# Fitting a minibinder to a bacterial helix-turn-helix regulator

A surface that mixes arginine and lysine with serine, histidine and valine poses a problem of chemical matching: a binder must compensate polar groups for the water they lose while also accommodating their nonpolar neighbours. Such was the site on this target, a bacterial helix-turn-helix transcriptional regulator.

Target sequence: MDLFEIAEMVRERREAMGLTQAELAERSGVSRVRISHLESGRVFDMSFGKLSALLDACGMSLRVADTRDARPVFEEIRRENEDDLPGLG

Starting 92-residue minibinder: SSYEEEAKELAKDFPSPADIVAYMIDIAEDYAEMKGDIDFAKEFKRLMKAFVEARKNGDEEYEYEESSDSKVNKFFERSKLLLKIFEEQAAQ

The two are predicted to dock like this:
Amino acid sequence: MDLFEIAEMVRERREAMGLTQAELAERSGVSRVRISHLESGRVFDMSFGKLSALLDACGMSLRVADTRDARPVFEEIRRENEDDLPGLG
Amino acid sequence: SSYEEEAKELAKDFPSPADIVAYMIDIAEDYAEMKGDIDFAKEFKRLMKAFVEARKNGDEEYEYEESSDSKVNKFFERSKLLLKIFEEQAAQ
């Protein structure tokens, strides 16, 4: 997951909540113009603190997960877990 | 300068000077966190606060106490230039 994917999730959740970018700025403490740039794919780097605040205002959070658990894959449905493949050799 | 050309396009995205100040502070806080340099944001905010106060009082010749960190001073000059460009574009 990269910043552009997170930005898309933020925009979708903000719109689903009926929030304007200005209202999201007030809730998160991230500048309104910065949010506009993030959602339009113009932000290439953002601190974890700012990103976390933005996600929290949208009712979301980042979680640390084992990379072997982060694989929703077509084969995974049939074989349980793709992450086991590197360990299987 | 290459920043000046970028600033001319960037300035069009701001509805007000207050939005520019908030934007530049937000960027400085990001930089400070990513570099582990809390003094960067602190020094930048000190300069921006003095700048906003001087503008509010009409003190065009206020002399700022520069940071010992040249990157802070450079970012502060960039912020002032962006505001100047914004005001020039708004005055047309």

The binder met the site mainly through helix 2, with further contacts from helix 1 and the loop between them. Every structure and binding outcome here was predicted by computation, not measured.

1. The first round made the substitution A22G in binder helix 2, where the alanine only grazed target S31. On the matter of A22G, predicted binding suffered, and the starting design remained the running best. Glycine kept the same marginal contact, so the cost may have come from its poor ability to stabilize a helix.

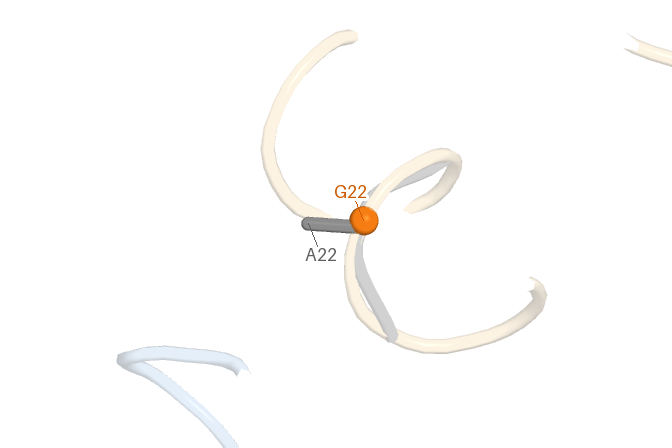
A22G, with the old binder overlaid on the new pose; close-ups show old side chains in gray, new ones in orange and any target residues in blue. These views use one predicted model apiece and draw its polar contacts as dashes; only those that persist from model to model count as bonds in the text.

2. Y23F and D26S came together in helix 2. Binder Y23 had rested against target V33, R34 and H37, while D26 touched target V30, S31 and K50 and formed salt bridges with R34 and K50. As I read the prediction, the pair was a large loss for binding, and it was dropped. No reliable complex emerged. The missing carboxylate was a plausible cause, though the substitutions were not separated.

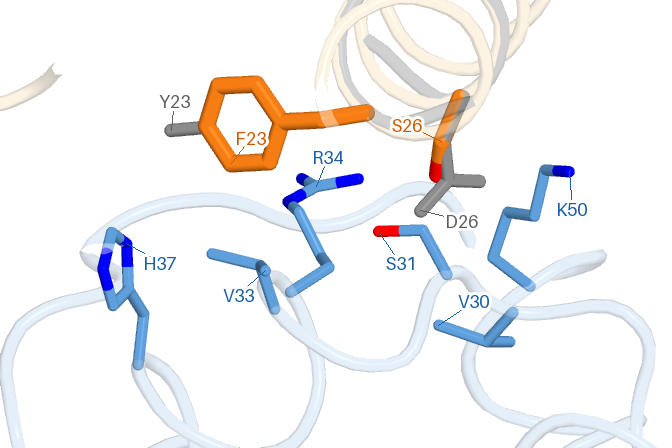
Y23F and D26S on the earlier pose, with target S31, V33, R34, H37 and K50.

3. D30E in helix 2 was paired with K74L in helix 4. Binder D30 had formed a salt bridge with target R34, hydrogen-bonded to S47 and touched M46 and K50; binder K74 had no lasting contact. Relative to the running best, the pair seemed to favor complex formation in the model, and both were kept. E30 retained the salt bridge and bonded to the backbone of target S47, while L74 stayed out of contact. The longer acid may have spanned its partners better, but L74 could also have contributed.

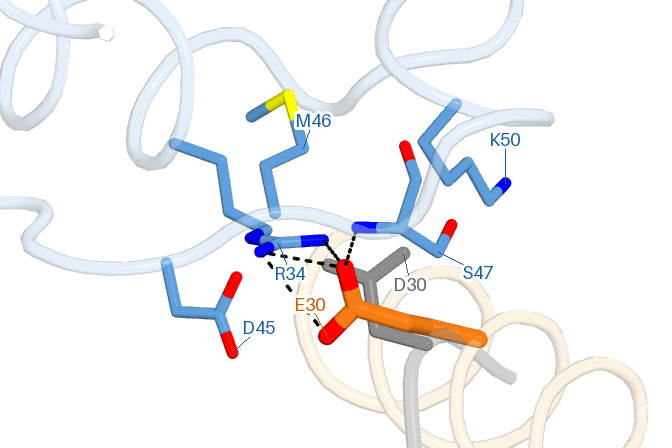
D30E with target R34, M46, S47 and K50.

4. D26S and E30Q removed two charges from helix 2. Both acids had paired with target R34, and D26 also engaged target S31 and K50. Following these substitutions, the binder was predicted to bind far more weakly, so neither was retained. It could not be placed with confidence, perhaps because this basic patch needed negative charge opposite it.

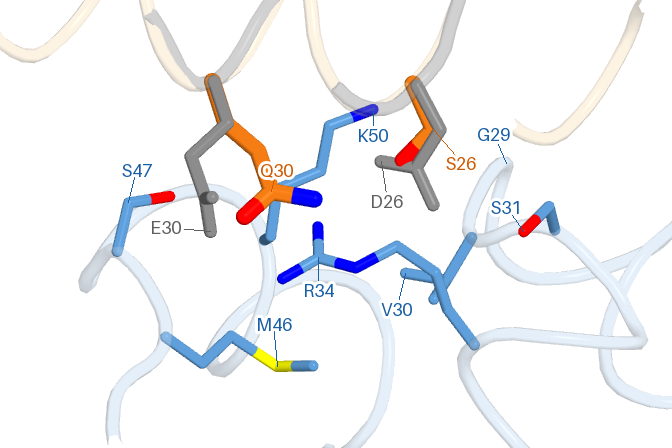
D26S and E30Q on the earlier pose, with target S31, R34, S47 and K50.

5. This round combined D13R in helix 1 with E29D in helix 2. Binder D13 had hydrogen-bonded to target H37 and paired with target R42, while E29 paired with target K50. Computed target engagement was greatly reduced, and the running best stood. The binding geometry was uncertain. Arginine may have repelled target R42, or the shorter acid may have fallen short of target K50.

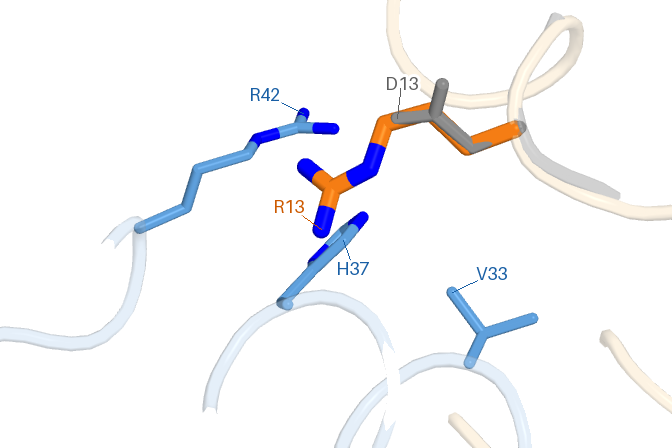
D13R on the earlier pose, with target V33, H37 and R42.

6. P15L replaced a binder loop proline that only brushed target R32 and V33. With P15L included, the binder was expected to outbind the running best, and it took that place. Leucine lay against target R32, and the backbone of binder D13 gained a hydrogen bond to the same arginine. Added packing, or a loop freed from proline's constraint, probably helped.

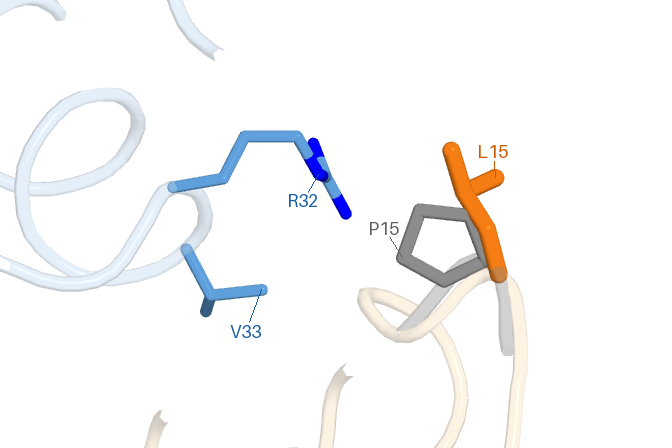
P15L with target R32 and V33.

7. I27K and E30A altered helix 2, where I27 had leaned on target R34 and E30 had linked target R34 and S47. As for this pair, predicted binding suffered severely, and it was discarded. The model gave no dependable arrangement. Adding a positive charge while removing an acid beside the same arginine probably spoiled the charge match.

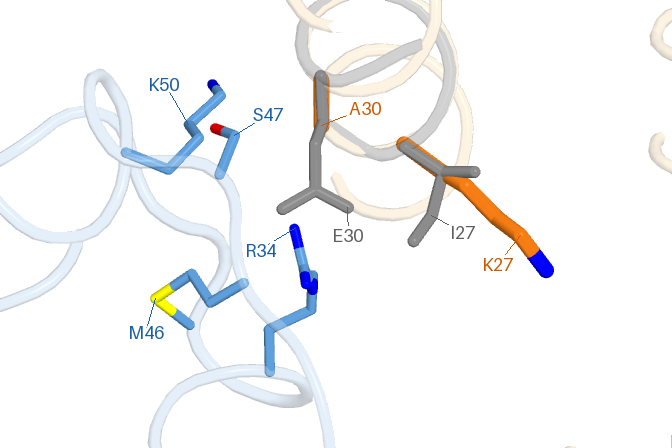
I27K and E30A on the earlier pose, with target R34, M46, S47 and K50.

8. Y23F and D26S returned on the updated binder. Here Y23 touched target V33, while D26 hydrogen-bonded to target S31 and paired with target R34 and K50. The way I saw it, this was a predicted loss for binding, and the running best was unchanged. This time a complex could be modelled: F23 still met target V33, but S26 scarcely reached the aspartate's former partners. That pointed toward D26S without isolating it.

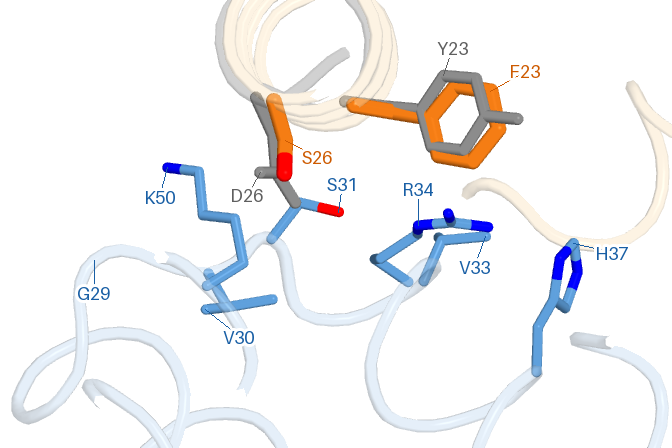
Y23F and D26S with target S31, V33, R34 and K50.

9. I20V and M24R changed two helix 2 residues that had no persistent target contact. Compared with the running best, they appeared to favor the computed complex, and both were carried forward. Neither new side chain made steady contact, and binder D26 lost its salt bridge to target R34. The contacts did not explain the gain.

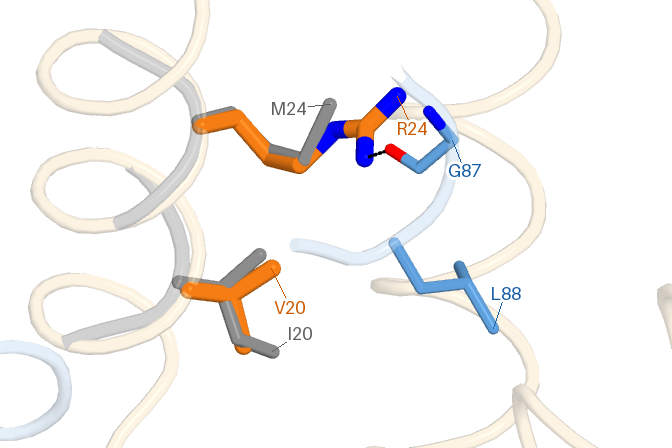
I20V and M24R, with the old binder overlaid on the new pose and target G87 and L88 drawn.

10. E30K and K35I were made in helix 2. Binder E30 had engaged target R34, S47 and K50, whereas K35 had no regular target partner. After these substitutions, predicted binding was far weaker, and both were set aside. No trustworthy placement was found. A lysine at binder position 30 was probably repelled by target R34 and K50, although K35I was not tested alone.

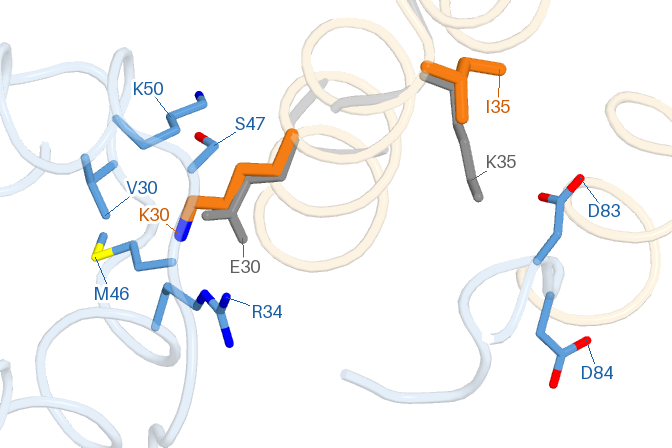
E30K and K35I on the earlier pose, with target R34, S47, K50, D83 and D84.

11. L10E replaced a helix 1 leucine that lightly touched target H37. The modelled effect on target engagement was a large reduction, so leucine stayed. Glutamate made no stable contact. Losing so faint a touch hardly explained the result; the charge may instead have disturbed the binder's own packing.

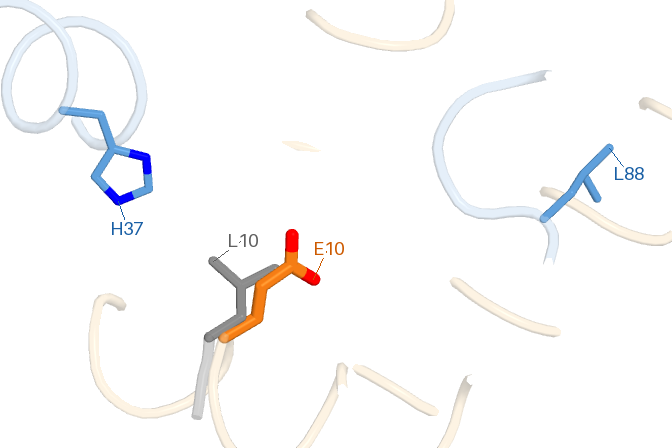
L10E with target H37 and L88.

12. D26E lengthened a helix 2 acid that had hydrogen-bonded to the side chain and backbone of target S31, paired with target K50 and touched target V30 and R34. As long as it carried D26E, the binder was expected to fall far below the running best, so aspartate remained. No convincing complex formed in the model. Since charge was conserved, the extra methylene probably disrupted a close geometric fit.

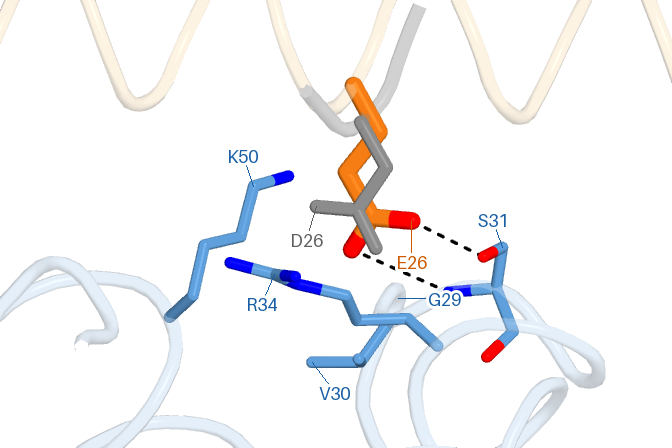
D26E with target V30, S31, R34 and K50.

13. D19G and E33Y lay toward opposite ends of helix 2. Binder D19 had paired with target R32, and E33 had hydrogen-bonded to target S47 and the backbone of target G49. Where this pair was concerned, predicted binding suffered greatly, and it was rejected. G19 lost contact, and Y33 rested on target S47 without those hydrogen bonds. Binder D26 and E30 gained contacts with target R34, apparently too little to offset the lost polar interactions.

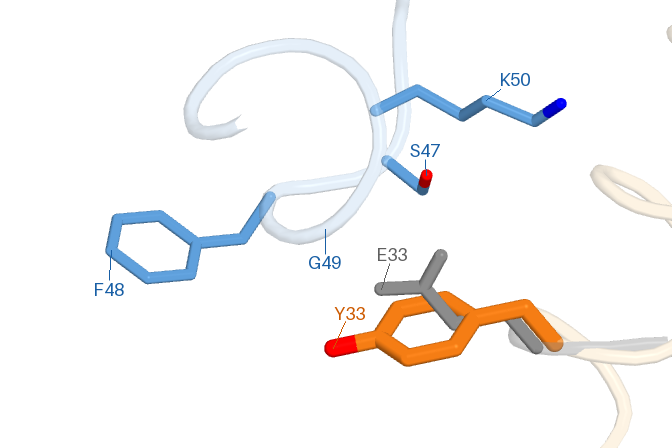
E33Y with target S47, F48, G49 and K50.

14. L15Q in the loop and I27L in helix 2 replaced residues lying against target R32 and R34, respectively. In my reading, the pair was a predicted gain for binding, and it joined the running best. Both new side chains kept those partners, and binder Y23 regained contact with target H37. Subtle repacking may have helped, but neither substitution could be credited alone.

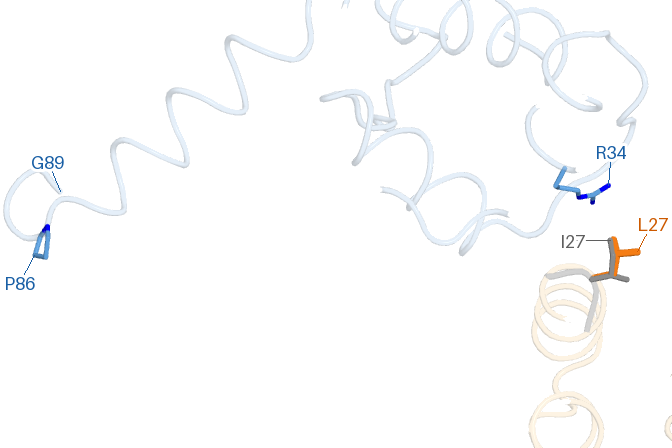
I27L with target R34, P86 and G89.

15. Y23I replaced the helix 2 ring that touched target V33 and H37. Relative to the running best, it seemed to disfavor the modelled complex, and tyrosine was retained. Isoleucine reached only target V33, and binder D26 stopped packing against target R34. The shorter, branched side chain probably could not cover the same surface.

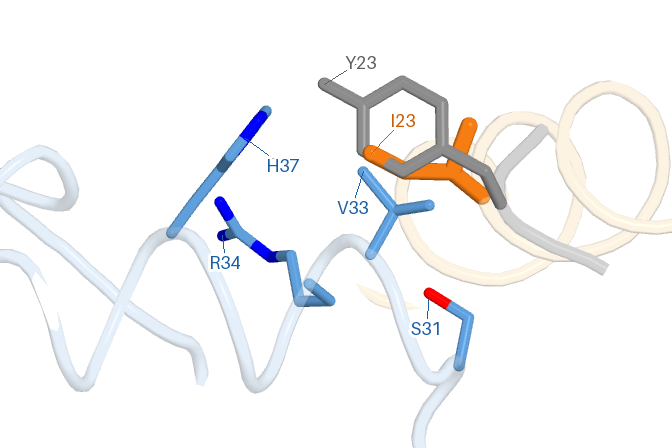
Y23I with target S31, V33, R34 and H37.

16. Y23H and E33Q changed the helix 2 tyrosine beside target V33 and H37 and the glutamate bonded to target S47 and G49. Following this pair, the binder was predicted to bind much more weakly, and neither was adopted. Its position on the target was unresolved. A smaller, more polar ring or weaker hydrogen bonds from a neutral amide could have been responsible.

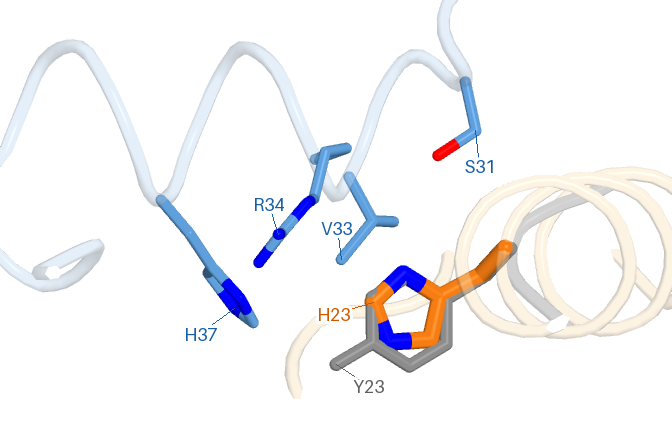
Y23H on the earlier pose, with target S31, V33, R34 and H37.

The overall best design came from round 14 and differed from the start by P15Q, I20V, M24R, I27L, D30E and K74L. It was predicted to bind far better than the starting design, with a confidently modelled interface.

Final sequence: SSYEEEAKELAKDFQSPADVVAYRIDLAEEYAEMKGDIDFAKEFKRLMKAFVEARKNGDEEYEYEESSDSKVNLFFERSKLLLKIFEEQAAQ

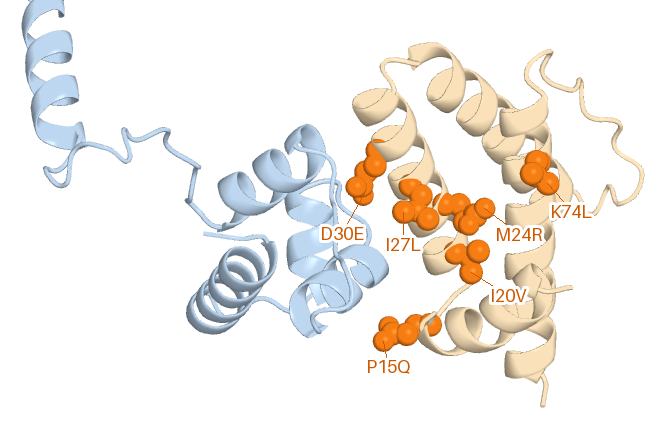
The final complex, with the target in pale blue, the binder in pale orange and side chains that differ from the start as orange spheres.

Against this target, the predictions favored a binder with precisely placed acids. Position 26 suited a short aspartate bonded to target S31, and even glutamate fared poorly there. Position 30 suited a glutamate linking target R34 to the backbone of target S47. Binder D13, D19 and E29 paired with target R42, R32 and K50, respectively, while E33 bonded to target S47 and G49. Apart from D26, these acids were tested only in paired substitutions, so their individual importance remained an inference.

Among the acids, the predictions favored tyrosine at binder position 23 across target V33 and H37, an aliphatic residue at 27 against target R34, and leucine or glutamine at 15 against target R32. They disfavored variants that neutralized or reversed the interface acids, put glycine into helix 2, or replaced binder L10 with an acid.